Biochemist: What surface does this 88-residue minibinder cover? The target is a bacterial group II intron maturase-specific domain-containing protein.

Target: MTRRATIVKETEGVVKSLNSRLRGWADYFSLGPVSKAYRGIDAHTRHRLRQWSCGKHKIQGQGRKRFTDEYLYGELGLLRLEKLTADLPWARA

Starting binder: SLSKEERALMRAYAAAAQAMEFAYAVAISGGKKHRRMGRRPLKETIDLLAKVDPKLGKRLQETLDKNEMNSKKEAEEAFDRIFDVMDN

Computed backbone of the complex, before any changes:
Amino acid sequence: MTRRATIVKETEGVVKSLNSRLRGWADYFSLGPVSKAYRGIDAHTRHRLRQWSCGKHKIQGQGRKRFTDEYLYGELGLLRLEKLTADLPWARA
Amino acid sequence: SLSKEERALMRAYAAAAQAMEFAYAVAISGGKKHRRMGRRPLKETIDLLAKVDPKLGKRLQETLDKNEMNSKKEAEEAFDRIFDVMDN
Repeated sequence: MTRRATIVKETEGVVKSLNSRLRGWADYFSLGPVSKAYRGIDAHTRHRLRQWSCGKHKIQGQGRKRFTDEYLYGELGLLRLEKLTADLPWARA
Repeated sequence: SLSKEERALMRAYAAAAQAMEFAYAVAISGGKKHRRMGRRPLKETIDLLAKVDPKLGKRLQETLDKNEMNSKKEAEEAFDRIFDVMDN
């Protein structure tokens, strides 16, 4: 019990670190038409997550149905870069 | 439904995949400077991912070490190989 709770906390710490890094990188790097580039990144991320999850967890018949926007961005808490940059002044140019 | 541990792991892989896609976009979006700067986010992502999946992290790190990113072609090839490891 304690060991599993520690693993979950460490894993959630990694997620927090990755998201924090990604937010900082999005602020630092200029990627052409930002909203279009970020929509592309978001789309590719959804695709890879679905493939990875099905391969790693052997989830049969549930992979595609489970990866709705509500699940990905709500339940899993995946960052949506398109939405993040819409709030940045320079992203609207 | 997913256990708490499974959910946390999927969130970690999702965040890592997103970070790697971002690093790729940086690496191919501009000149020589951007290609090298894309390598840094990729390395940081691999290091973080290795904390939750050491075997995958080792495979990714070995792939990164074998590939230079000094030209657009080298960057594209390096990321293709990184994504192949991630997907398999």

Structural biologist: A mostly helical face, rich in aliphatic and aromatic side chains, with a few charges. The binder's first two helices make most of the contacts. All structures and binding outcomes here are computed predictions, not measurements.

Biochemist: The starting binder is our reference. Its loop residue Leu2 grazes target Arg66 and Tyr71, and Ala14, in helix 1, rests on target Leu49. With Leu2 to Tyr and Ala14 to Glu, would you call it stronger or weaker?

Structural biologist: Weaker, by prediction. Tyr2 meets target His57, and Glu14 lies against target Leu49 and Trp52. A carboxylate in those greasy surroundings may be costly, but either mutation could be responsible.

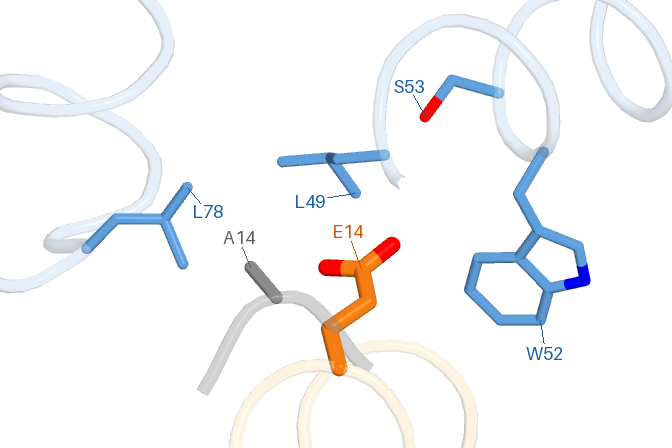
Ala14 to Glu, with the old side chain gray, the new one orange, and target Leu49, Trp52, Ser53 and Leu78 blue. Throughout, dashed lines are the polar contacts of just the one model drawn; the text goes by what most predictions agree on, which may be fewer bonds.

Biochemist: Thr45, in helix 2, touches target Leu18. Can I order Thr45 to Val without worrying about losing binding?

Structural biologist: Yes, predicted binding holds steady. Valine keeps that contact and adds target Trp25. Being similar in size, it probably fills much the same space. The reference stays.

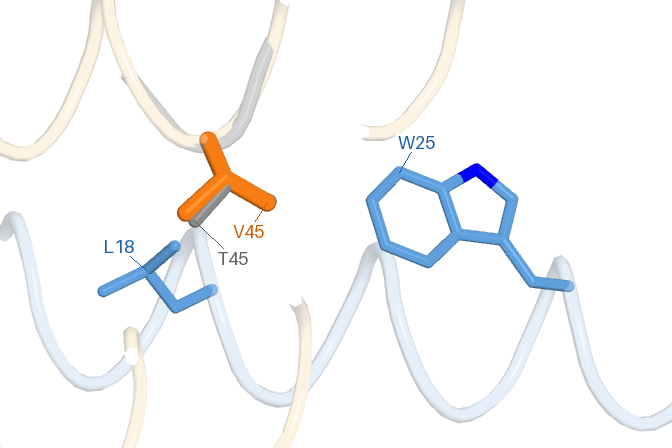
Thr45 to Val beside target Leu18 and Trp25.

Biochemist: Gln18, in helix 1, sits among target Leu22, Thr45, Leu78 and Leu79, hydrogen-bonding to Asp42 and the Leu79 backbone. If we make Gln18 to Phe, do we lose affinity?

Structural biologist: Yes, predicted affinity falls sharply. The mutant cannot be placed reliably, so its contacts are unknown. The ring cannot make glutamine's hydrogen bonds and may be too bulky.

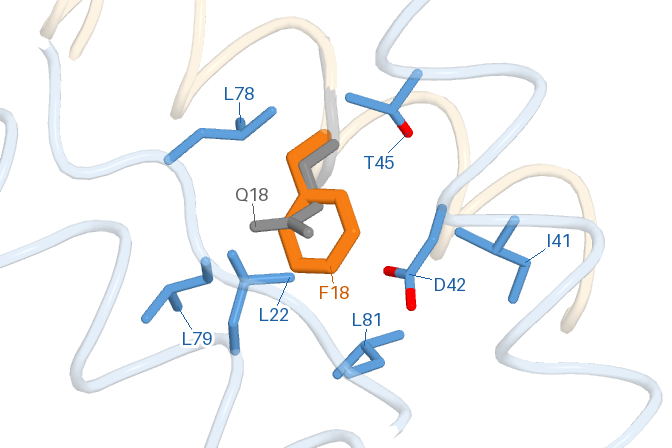
Gln18 to Phe near target Leu22, Asp42, Thr45 and Leu79.

Biochemist: Arg59, in helix 3, has no consistent target contact. Would Arg59 to Lys help or hurt?

Structural biologist: Neither, in the predictions. Lysine finds no lasting partner either, as expected for a conservative swap outside the interface.

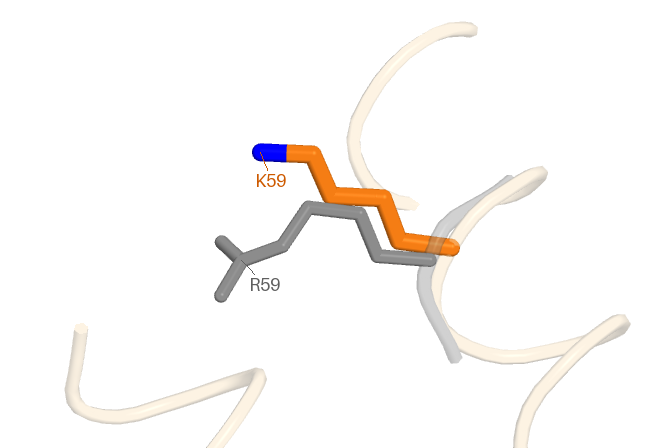
Arg59 to Lys, with no target residue near enough to draw.

Biochemist: Ala17, in helix 1, just brushes target Thr45. Does Ala17 to Tyr make the binder less effective?

Structural biologist: No, it is predicted to bind more effectively. Tyrosine lies against target Arg48 and Trp52, probably covering surface that a methyl group cannot reach. This mutant becomes the reference.

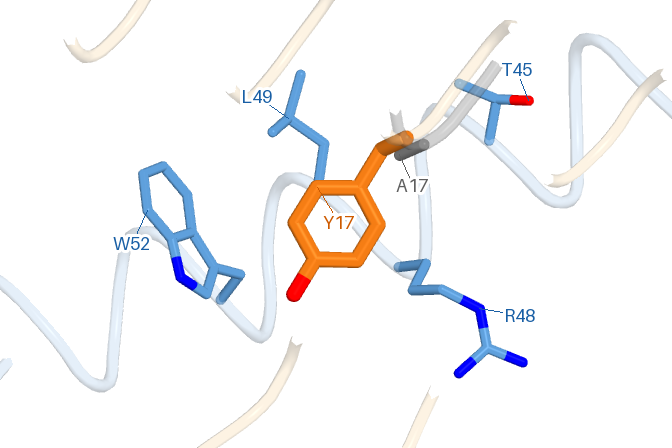
Ala17 to Tyr with target Thr45, Arg48, Leu49 and Trp52.

Biochemist: Ala25, in helix 1, contacts target Ile41, and Asp87, in helix 4, forms a salt bridge with target Arg48. Tell me whether Ala25 to Leu with Asp87 to Thr gains or loses affinity.

Structural biologist: It loses predicted affinity. Leu25 adds target Leu31, Ala37 and Tyr38, while Thr87 hardly reaches the arginine. The lost salt bridge or crowding around the leucine could explain it; this pair cannot separate them.

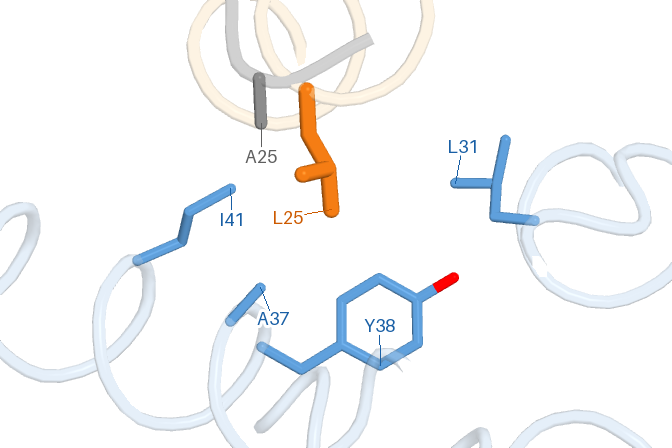
Ala25 to Leu among target Leu31, Ala37, Tyr38 and Ile41.

Biochemist: Arg11, in helix 1, lies on target Val15 and Leu76 and hydrogen-bonds to the Glu75 backbone. Would Arg11 to Tyr give a stronger or weaker binder?

Structural biologist: Weaker, as modelled. Yet tyrosine adds packing against target Gly77 and Leu78, and hydrogen-bonds to Asn19 and the Leu76 and Gly77 backbones. The contacts don't explain the loss.

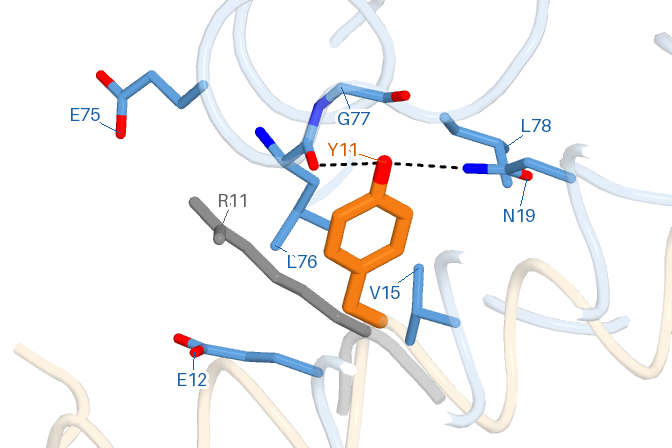
Arg11 to Tyr near target Val15, Asn19, Glu75 and Leu76.

Biochemist: Also in helix 1, Ala8 touches target Thr11, and Phe22 nestles among target Leu22, Trp25, Ala26, Phe29 and Tyr38. Can I safely order Ala8 to Tyr with Phe22 to Ile?

Structural biologist: No, binding is expected to drop steeply. Tyr8 adds target Val8 and a hydrogen bond to Glu12, but Ile22 touches only target Leu81. I suspect the vacated aromatic pocket, though both positions change together.

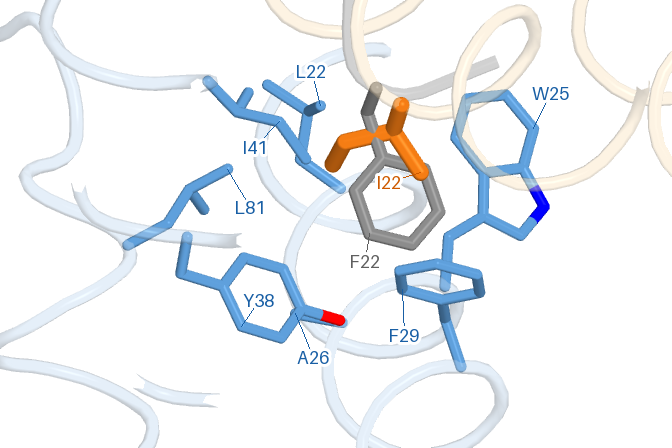
Phe22 to Ile with target Leu22, Trp25, Phe29, Tyr38 and Leu81.

Biochemist: Glu5, early in helix 1, contacts target Val8, and Pro41, in helix 2, contacts target Trp25 and Phe29. If we make Glu5 to Phe and Pro41 to Met, do we lose affinity?

Structural biologist: No, we gain it, by prediction. Phe5 covers target Ile7 and Val8, Met41 keeps proline's partners, and binder Ala19 now meets target Trp25. Better hydrophobic packing at either site could be responsible. Both mutations enter the reference.

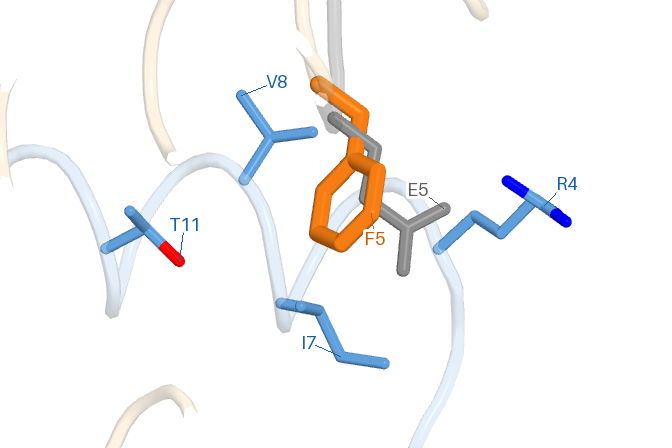
Glu5 to Phe beside target Arg4, Ile7, Val8 and Thr11.

Biochemist: Lys51, in helix 2, leans on target Val14. Would Lys51 to Arg help or hurt?

Structural biologist: Neither, really; computed binding is comparable. Arginine touches the same valine, presumably because either side chain's hydrocarbon stem will do. We keep lysine.

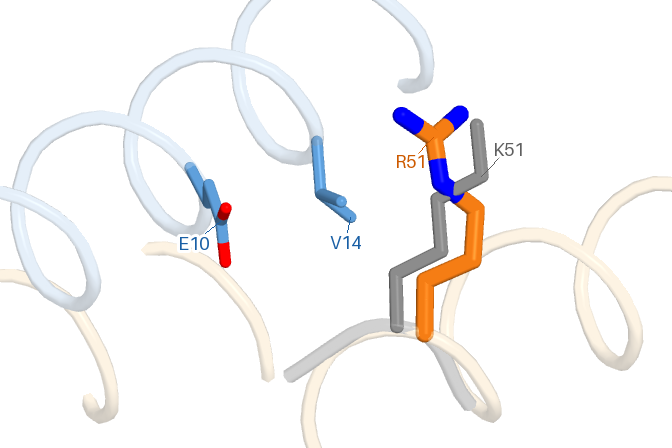
Lys51 to Arg near target Glu10 and Val14.

Biochemist: In this reference, Phe22's pocket also includes target Ile41 and Leu81. Does Phe22 to Gln render the binder less effective?

Structural biologist: Yes, far less, in the predictions. Glutamine retains only target Trp25. This single mutation supports the earlier suspicion: the pocket seems to need a large ring, which neither glutamine nor isoleucine supplies.

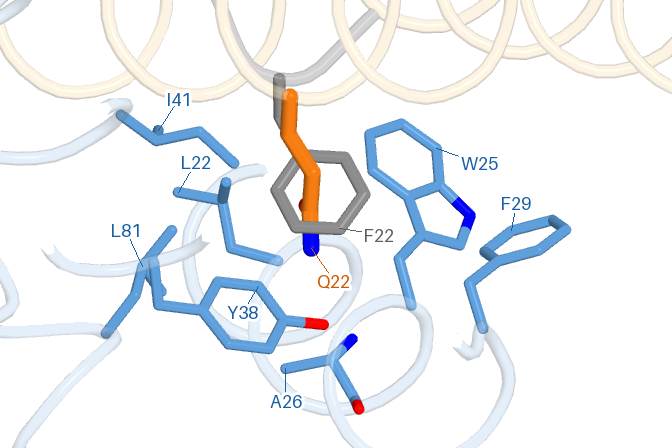
Phe22 to Gln among target Leu22, Trp25, Phe29 and Tyr38.

Biochemist: Ala16, in helix 1, skims target Leu18. Tell me whether Ala16 to Ile gains or loses affinity.

Structural biologist: It loses modelled affinity. Isoleucine makes fuller contact with that leucine, but binder Glu21 loses target Thr45. Perhaps the branched side chain shifts how the helix sits.

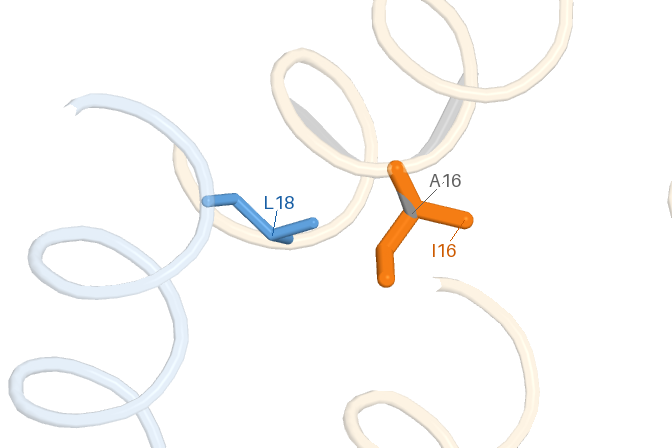
Ala16 to Ile next to target Leu18.

Biochemist: Arg7, in helix 1, makes a salt bridge with target Glu75 and hydrogen-bonds to its backbone. Would you call Arg7 to Tyr stronger or weaker?

Structural biologist: Neither; predicted binding is much as before. Tyrosine gives up both interactions and only grazes target Tyr71, while binder Met10 gains target Leu76. The bridge may contribute little, as is common where water competes. The reference is unchanged.

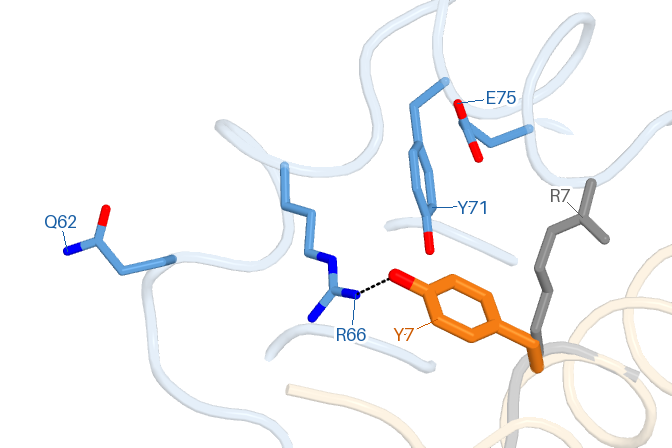
Arg7 to Tyr with target Gln62, Arg66, Tyr71 and Glu75.

Biochemist: Ala15, in helix 1, rests on target Leu18. Can I order Ala15 to Leu without risking binding?

Structural biologist: Yes, binding is expected to improve. Leucine keeps that contact and extends to target Val15, Asn19, Leu22 and Leu78, apparently filling a largely hydrophobic hollow. It joins the reference.

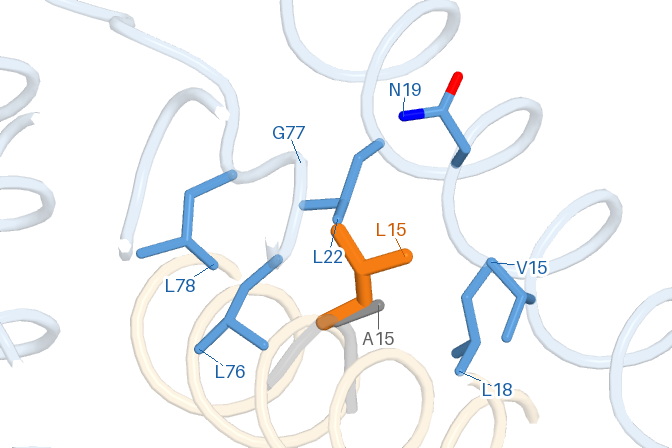
Ala15 to Leu among target Val15, Leu18, Asn19, Leu22 and Leu78.

Biochemist: Arg11 keeps its earlier contacts and now also forms a salt bridge with target Glu75. If we make Arg11 to Gly, do we lose affinity?

Structural biologist: No, predicted affinity is kept, although glycine scarcely reaches target Val15 and Leu76. Arginine therefore looks dispensable, and tyrosine's penalty may reflect its own awkward fit, though the reference has changed since. We retain arginine.

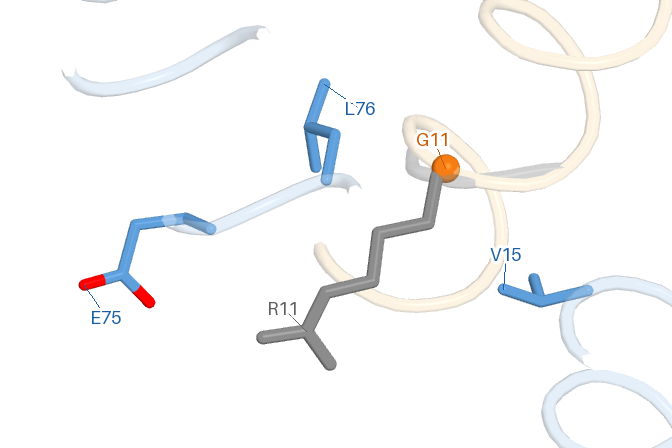
Arg11 to Gly near target Val15, Glu75 and Leu76.

Biochemist: Gln18 still has its packing partners and its hydrogen bond to the target Leu79 backbone. Would Gln18 to Ile help or hurt?

Structural biologist: Hurt, and badly, by prediction. Isoleucine keeps target Leu22 and Thr45 but loses Leu78, Leu79 and the hydrogen bond. Taken with phenylalanine, this suggests the site needs glutamine's reach and polar tip.

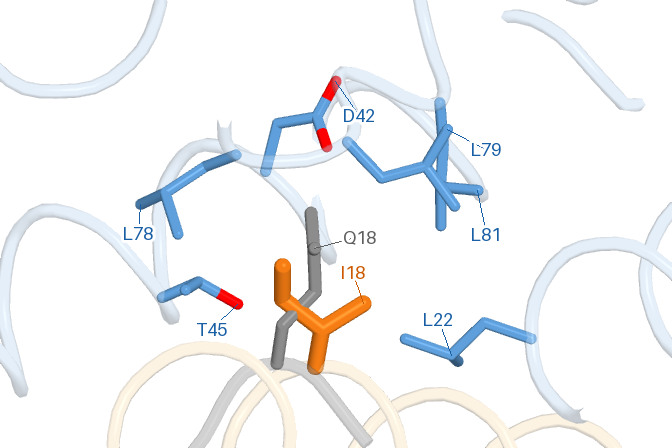
Gln18 to Ile with target Leu22, Thr45, Leu78 and Leu79.

Biochemist: Which design comes out best?

Structural biologist: The current reference, carrying Glu5 to Phe, Ala15 to Leu, Ala17 to Tyr and Pro41 to Met. It is predicted to bind far better than the start, with a confidently modelled interface.

Final binder: SLSKFERALMRAYALAYQAMEFAYAVAISGGKKHRRMGRRMLKETIDLLAKVDPKLGKRLQETLDKNEMNSKKEAEEAFDRIFDVMDN

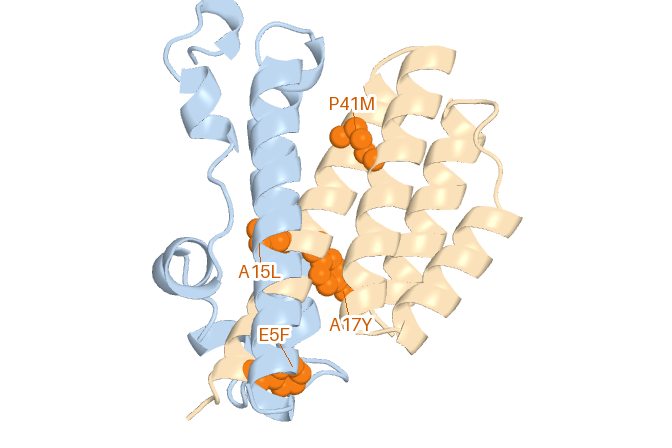
The final complex, with the target pale blue, the binder pale orange and the changed side chains as orange spheres.

Biochemist: So what does this target want from a binder?

Structural biologist: The predictions favor an interface carried by helix 1. They call for aromatic Phe22 in the pocket around target Trp25, Phe29 and Tyr38, and the amide of binder Gln18 reaching the target Leu79 backbone. They reward an aliphatic leucine at binder position 15 and a tyrosine ring at 17, against target Arg48 and Trp52. Hydrophobic Phe5 and Met41 on the binder are favored as a pair, while its Arg7 and Arg11 each appear replaceable, though not by just anything.

They argue against removing the ring at binder position 22, making 18 hydrophobic, or placing tyrosine at 11 or isoleucine at 16. Glutamate at 14 and losing the Asp87 salt bridge are suspect, but only from paired mutations. Extra contacts alone don't ensure a predicted gain; bulk seems to pay where the target has room and matching chemistry.